The target is the ferrous iron transporter FeoA domain-containing protein from Bacteria, and the binder is a nanobody; both chains are numbered sequentially as shown.

Target: MGKIEAAFHKRLKECPDQTVRLLVRVTGDISQATTRLTELGATVLRSFTLTDTVAVTCSGSTAAALLQEPWVQAIEEDRQVFTQSNGAENQGSSQGGKHDRNQDRVCTG
Starting nanobody: QVQLVESGGGSVQAGGSLRLSCAASGYTSNIFAMAWFRQAPGKGDERVAVIFIATGTTNYADSVKGRFTISQDNAKNTVYLQMNSLKPEDTALYYCASESIGYDGSVKTNWGQGTQVTVSS

Here is the predicted structure of the unmutated complex.
């Protein structure tokens, strides 16, 4: 399923309980897509009807499950929030390389 | 408030090329995405291309894939639509739109006035 970058997909599988921010590109009716996203356990932040994109937060396992949905064209990590927020939230990813050794360190959000 | 001004329209022979520009002004720092639409005589609007400003990710309508390219410059206030291999059925009013995020988190949509493209055989 060429719907997701491979490195991101691997992180989702390794960290199924970690909250991630996604941009979900959808087909069909975006209102139906937001309803389905909520039913699957995502929190809908914004809908961009011009671009058929829904911004959500969800667990890594929910993000990975979206890949099986036929109405999902693609998912990607929402990096725009990191650069625009200026809030400098402690995302815990200041150096989240693969050298983190246990799940508490590898999967902090 | 975002204001959008298109330019670059005109007449061209089939098989030719044309480049449209869409300049954004005003409060442009919160623009999430920009898109090109077209409206042909007697037809509804068609979204032909989208660009997500932060990532540069693009998406195209099937009718223009491989012929049209949307891009942005380093100023990040202007997007372009490069149109190659033009056909008479590409004749339309082309206009751009933006989606931005207000302070309240709401999505704001702005529309340009449009620029005419006419492709003759």

Everything said here about structure and binding is computed, taken from a model's own scoring of the interface, and none of it has been measured.

Could you describe how the candidate with T to F at position 58 and A to L at position 97 is predicted to fare against the target, compared with the incumbent, here the starting nanobody? It is predicted to fare far worse, so the starting nanobody remains the incumbent. Binder T58, in the second binding loop (CDR2), has no steady contact with the target, while binder A97, in the third (CDR3), packs against the target's L50. With both substitutions in place the model no longer settles on a reliable placement, so the new contacts can't be read. Both new side chains are much larger than the old ones, and crowding is a possible reason, but the pair can't be separated.

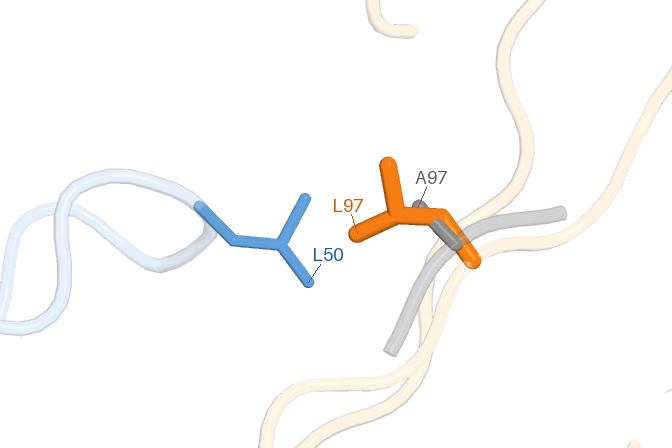
A to L at position 97, near the target's L50, with the old side chain in gray, the new one in orange and the target in blue. These views use one predicted model apiece and draw its polar contacts as dashes; some don't hold up in repeat predictions, and the text doesn't count them.

Does T to I at position 109 strengthen the binder's predicted hold on the target? Yes, binding is predicted to get stronger, and this candidate becomes the incumbent. Position 109 lies late in CDR3. The polar T109 makes no steady contact, whereas I109 packs against the target's L50. The likely reason is simple: a nonpolar side chain now meets a nonpolar target residue. As the only substitution made, it can take the credit.

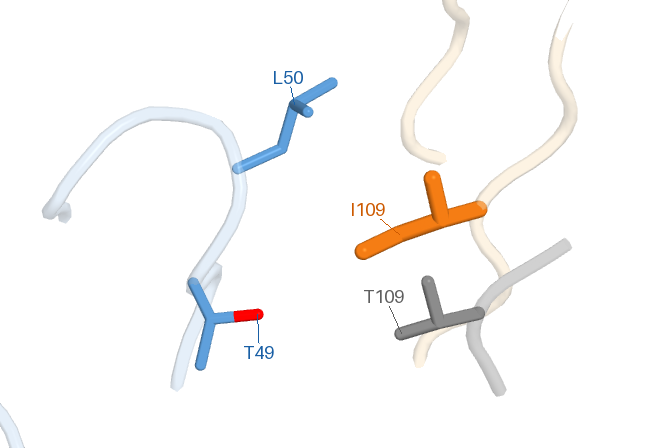
T to I at position 109, with the target's T49 and L50.

Good or bad for predicted binding: A to G at position 33, A to R at position 54 and G to L at position 102, all together? Bad; the candidate is predicted to be worse, and the incumbent keeps A33, A54 and G102. In CDR1, the first binding loop, A33 only grazes the target's T51, and G33 grazes L50 and T51. In CDR2, A54 gives up its packing on the target's Q80, and R54 forms salt bridges with the target's E76 and D78. In CDR3, position 102 has no steady contact before or after. Elsewhere, binder F32 gains packing on T51 and A35 on L50, but I101 loses its packing on R46, and I109 and W111 lose theirs on L50. Perhaps the new charge pairs don't make up for that lost packing, though which substitution is to blame stays open.

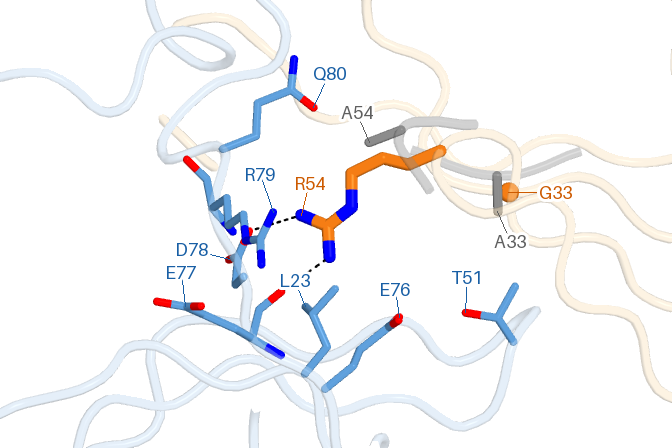
A to R at position 54 and A to G at position 33, with the target's L23, T51, E76, E77, D78, R79 and Q80.

Does F to I at position 52 strengthen or weaken the predicted complex with the target? It does neither: the candidate is predicted to be about level, and the incumbent retains F52. This CDR2 side chain packs on the target's R25 and T51. The smaller I52 only brushes T53 and E76. In exchange, binder A35 comes to pack on L50 and A54 on F82. Those gains may offset the loss of the large aromatic ring, which would fit a result with no clear direction.

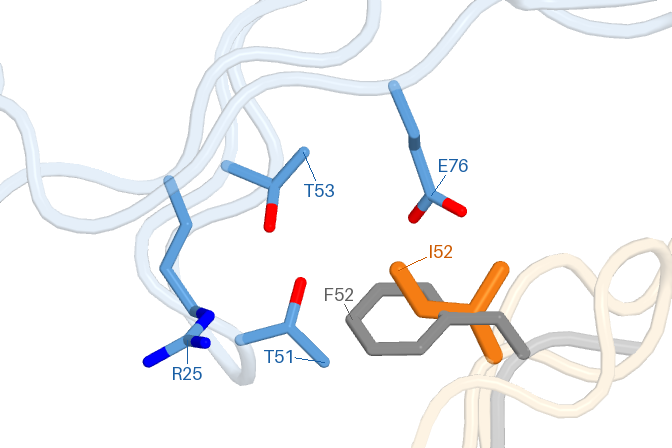
F to I at position 52, with the target's R25, T51, T53 and E76.

Is E to T at position 99 a neutral change as far as predicted binding goes? No, it is predicted to be strongly detrimental, so E99 stays. In CDR3, the E99 side chain hydrogen-bonds to the target's backbone at T49, L50 and T51, and to the side chain of T51, while also packing on F48 and L50. With T99 the model finds no dependable placement. T can still form hydrogen bonds, but it is shorter and carries no charge, so it probably can't take over this whole set of contacts. Nothing else changes here, so the loss belongs to this substitution.

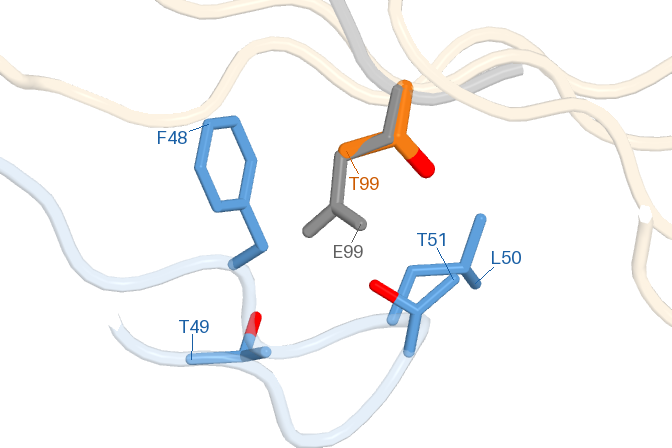
E to T at position 99, laid onto the earlier pose, with the target's F48, T49, L50 and T51.

In terms of predicted binding, is the candidate with A to I at position 97 and E to L at position 99 an improvement or a regression over the incumbent? It is a regression, and a large one by prediction; neither substitution is kept. Both positions are in CDR3, where A97 packs on the target's L50 and E99 supplies the hydrogen bonds just described. The model can't place this candidate reliably either. L99 has a nonpolar side chain that can't form hydrogen bonds, which is a likely cause, although the contribution of the bulkier I97 remains unknown.

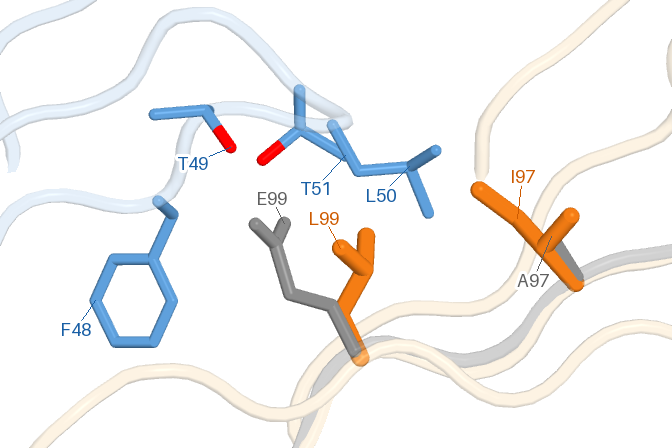
E to L at position 99 and A to I at position 97, laid onto the earlier pose, with the target's F48, T49, L50 and T51.

How, is the candidate with F to N at position 52 and T to H at position 57 predicted to fare against the target, next to the incumbent? It is predicted to fare worse, and both CDR2 positions stay as they were. F52 gives up its packing on the target's R25 and T51, and N52 finds no steady contact. T57 gives up a hydrogen bond to E76, while H57 packs on R25 and hydrogen-bonds to it. Binder F32 gains packing on T51, but A54 lets go of Q80, A97 of L50, and E99 of its hydrogen bond to the backbone of T51. The small, polar N52 may simply have little to offer where F52 packed, but the two substitutions can't be judged apart.

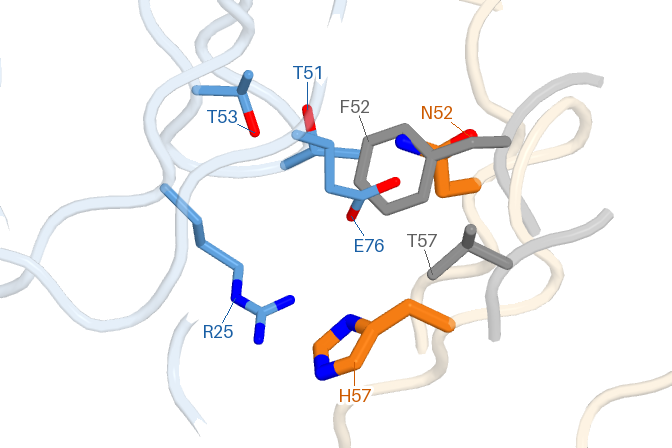
F to N at position 52 and T to H at position 57, with the target's R25, T51, T53 and E76.

Does combining F to M at position 32, T to N at position 55 and S to E at position 98 strengthen the binder's predicted hold on the target? No, predicted binding gets far weaker, and the incumbent is unchanged. In CDR1, F32 packs on the target's L23, F48, T53 and F82. In CDR2, T55 lightly touches E76, and in CDR3, S98 lightly touches L50. No trustworthy placement emerges for the new trio, so their contacts are unknown. M32 is nonpolar but lacks the aromatic ring, and E98 would bring a charge near the nonpolar L50; either could contribute.

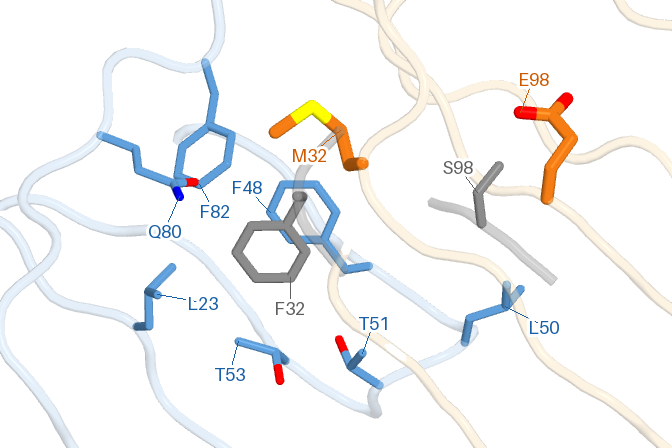
F to M at position 32 and S to E at position 98, with the target's L23, F48, L50, T51, T53, Q80 and F82.

Good or bad for predicted binding: F to I at position 52 together with A to R at position 54? Good; the candidate is predicted to be better and becomes the incumbent, carrying I52 and R54 alongside I109. F52 loses its packing on the target's R25 and T51, and I52 makes only light contact with L23, T51, T53 and E76. A54 leaves Q80, and R54 forms a salt bridge with D78, despite sitting close to the like-charged R21. Binder T55 also gains a hydrogen bond to E76, and N59 packs on R25. Since I52 alone is predicted to be level, the gain seems to depend on R54, plausibly through its attraction to the acidic D78. That holds for R54 beside I52; the earlier candidate with R54 beside F52 also carried other substitutions.

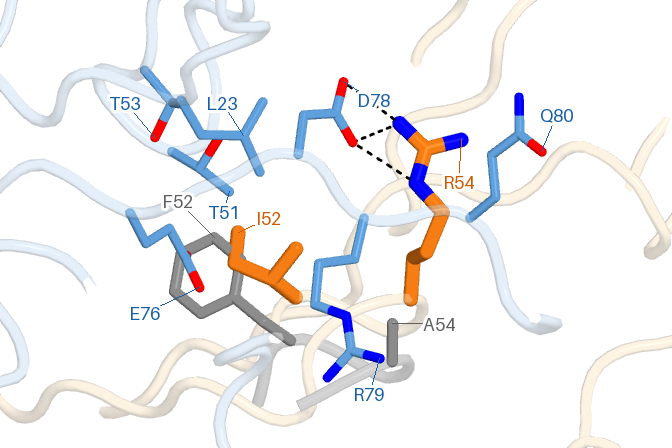
A to R at position 54 and F to I at position 52, with the target's L23, T51, T53, E76, D78, R79 and Q80.

Does E to M at position 99 strengthen or weaken the predicted complex with the target? It weakens it severely, by prediction, and E99 is retained. The incumbent's E99 still packs on the target's F48 and L50, and still hydrogen-bonds to the backbone of T49, L50 and T51 and to the T51 side chain. With M99, the model again fails to find a reliable placement. M is similar in length to E but has no acid group, so length alone is probably not enough here.

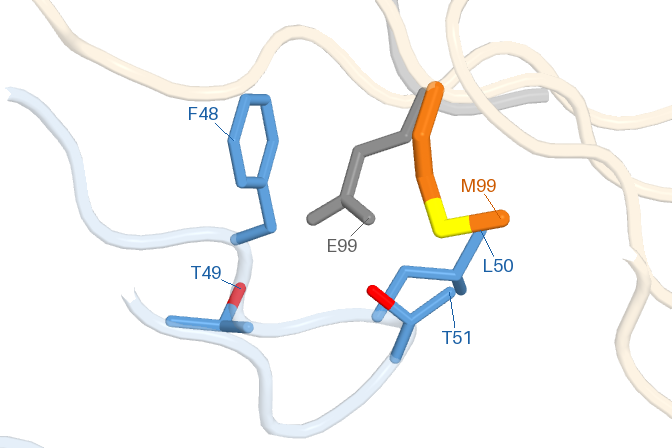
E to M at position 99, laid onto the earlier pose, with the target's F48, T49, L50 and T51.

Is V to P at position 50 with I to L at position 52 a neutral change as far as predicted binding goes? No, it is predicted to be highly detrimental, and the incumbent keeps V50 and I52. Both positions are in CDR2. P50 packs on the target's T51 just as V50 does, and L52 packs on T51 where I52 has only light contacts. Binder R47 even gains packing on L50. However, T55 loses its hydrogen bond and packing with E76, and T57 loses its hydrogen bond to the same residue. P is unusually rigid and may disturb the loop, but L52 changes at the same time, so this remains a guess.

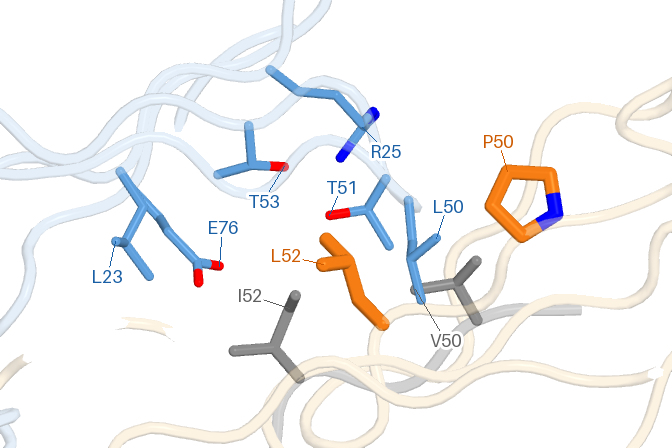
I to L at position 52 and V to P at position 50, with the target's L23, R25, L50, T51, T53 and E76.

In terms of predicted binding, is the candidate with F to Y at position 32, I to L at position 52 and G to L at position 105 an improvement or a regression over the incumbent? It is a marked regression by prediction, and none of the three is adopted. In CDR1, Y32 still packs on the target's L23 and F48 but loses T53. In CDR2, L52 packs on T51. In CDR3, the backbone of G105 hydrogen-bonds to R46, and L105 merely grazes that residue. Binder N59 also loses its packing on R25. The added bulk at position 105 may keep the backbone from R46, though the share of each substitution can't be told.

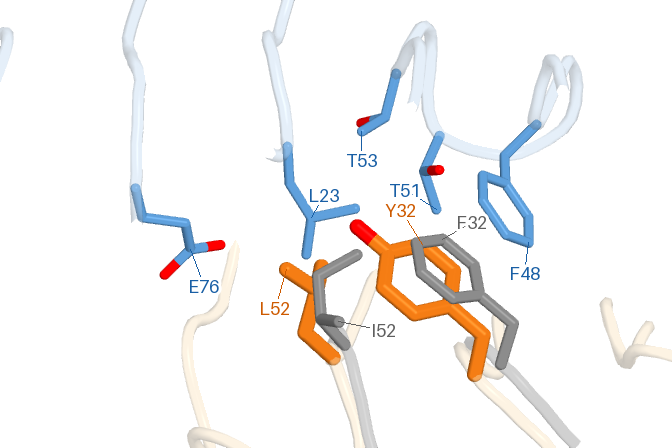
F to Y at position 32 and I to L at position 52, with the target's L23, F48, T51, T53 and E76.

How, briefly, is the candidate with K to E at position 108 predicted to fare against the target compared with the incumbent? It is predicted to fare about equally, so K108 remains. This CDR3 side chain has no steady contact with the target, whether it is K or E. Even reversing its charge therefore seems to matter little. The one recorded loss is binder E99's hydrogen bond to the backbone of T51.

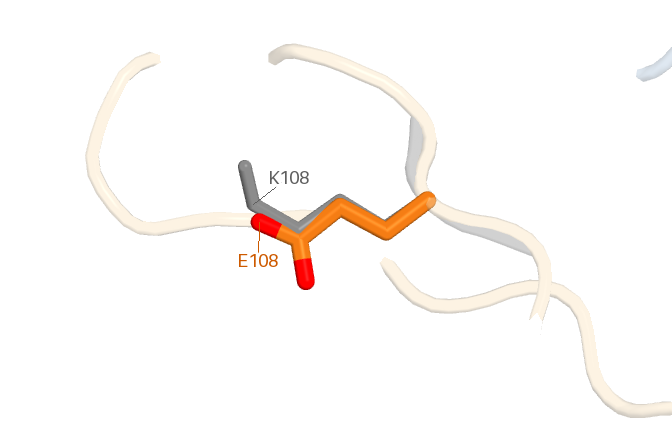
K to E at position 108, with no target residue close enough to be drawn.

Does the combination of A to I at position 33, A to Q at position 97 and E to T at position 99 strengthen the binder's predicted hold on the target? No, binding is predicted to become far weaker, and the incumbent stands. The binder moves to a different place on the target. In CDR1, A33 only grazes T51, but I33 packs on T34, T35 and T38. In CDR3, A97 leaves L50, and Q97 lightly touches T43 and V44; E99 gives up its packing and hydrogen bonds, and T99 barely reaches T34. T99 alone has already been predicted to be far worse, so losing the acid is probably sufficient, whatever the other two add.

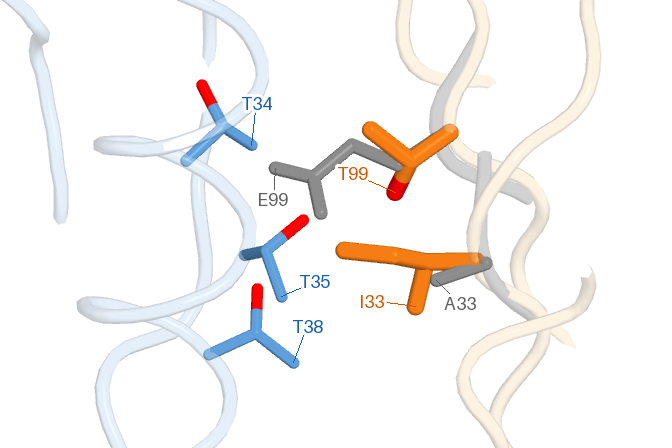
E to T at position 99 and A to I at position 33, with the target's T34, T35 and T38.

Good or bad for predicted binding: F to H at position 32, R to D at position 54 and N to D at position 59? Bad, and by a wide margin in the prediction; the incumbent keeps all three original residues. In CDR1, F32 packs on the target's L23, F48 and T53. In CDR2, R54 pairs with D78 and N59 packs on R25. No reliable placement is found after the changes. D54 would face the acidic D78 with a like charge, so repulsion is a reasonable suspicion, but the effects of the three can't be untangled.

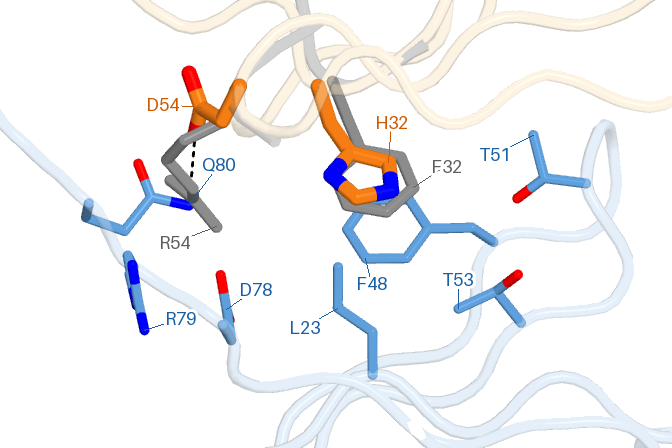
F to H at position 32 and R to D at position 54, with the target's L23, F48, T51, T53, D78, R79 and Q80.

Do R to F at position 54, A to L at position 97 and I to M at position 101 together strengthen or weaken the predicted complex with the target? They weaken it, and the incumbent is kept. In CDR2, F54 swaps the salt bridge with the target's D78 for packing on L23, Q80 and F82. In CDR3, L97 still packs on L50, as A97 does, while M101 holds on to R46, loses F48 and reaches V81 and F82. The binder shifts on the target; F32 gains packing on T51 and F82, and A35 on L50, but T55 and T57 lose their hydrogen bonds to E76. The uncharged F54 can't replace the salt bridge, which may be part of the cost.

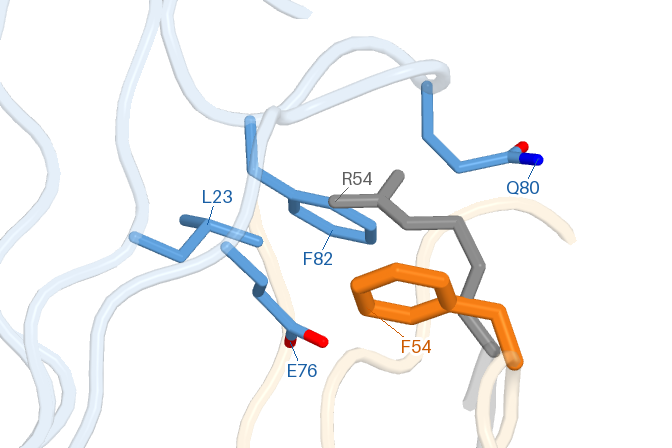
R to F at position 54, with the target's L23, E76, Q80 and F82.

Is the set N to G at position 30, A to G at position 33 and G to L at position 102 a neutral change as far as predicted binding goes? No, it is predicted to be beneficial, and all three substitutions enter the incumbent. In CDR1, position 30 has no steady contact before or after, while G33 grazes the target's L50 as well as the T51 that A33 touched. In CDR3, position 102 also lacks steady contact with either residue. Elsewhere, binder A35 gains packing on L50 and I52 on L23, while W111 loses L50. The smaller G33 may let the surfaces settle closer, but G33 and L102 also appeared together in a candidate predicted to be worse, so no single substitution earns the credit.

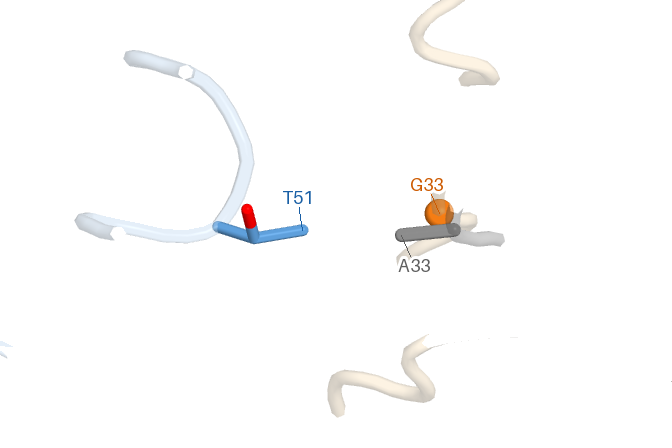
A to G at position 33, with the target's T51.

Which design is the overall best? It is this last incumbent, which carries G30, G33, I52, R54, L102 and I109, and is predicted to bind far better than the starting nanobody.

Final nanobody: QVQLVESGGGSVQAGGSLRLSCAASGYTSGIFGMAWFRQAPGKGDERVAVIIIRTGTTNYADSVKGRFTISQDNAKNTVYLQMNSLKPEDTALYYCASESILYDGSVKINWGQGTQVTVSS

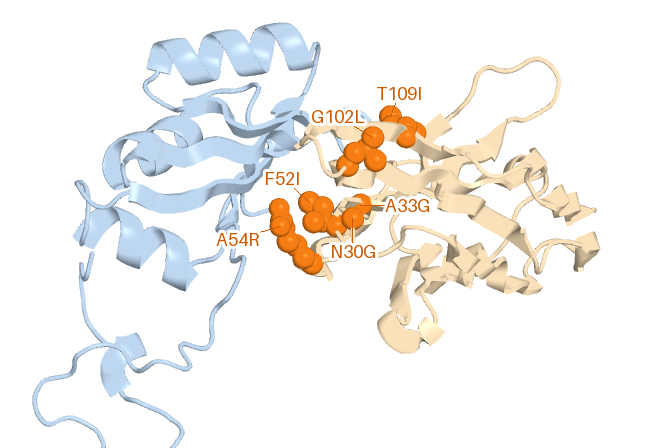
The whole final complex, with the target in pale blue, the binder in pale orange and the side chains that differ from the start as orange spheres.

What, then, does this target want from a binder? Above all, the predictions favor an acid at binder position 99, where E hydrogen-bonds along the target's T49 to T51; T and M each fail there on their own. Around it they favor nonpolar side chains facing the target's L50 and F48: I109 helps by itself, and I101 and V107 pack nearby. Position 97 is best left as the small A, since I, L and Q appear only in losing candidates, though always with other substitutions. The same caution applies to F32, whose replacements M, Y and H never come alone. On the acidic side, R54 suits D78 when I52 is beside it, and T55 and T57 are worth keeping for their hydrogen bonds to E76. The predictions give reason to avoid an acid at position 54, bulk at position 105 and P at position 50, with less certainty, because each was tried only in company.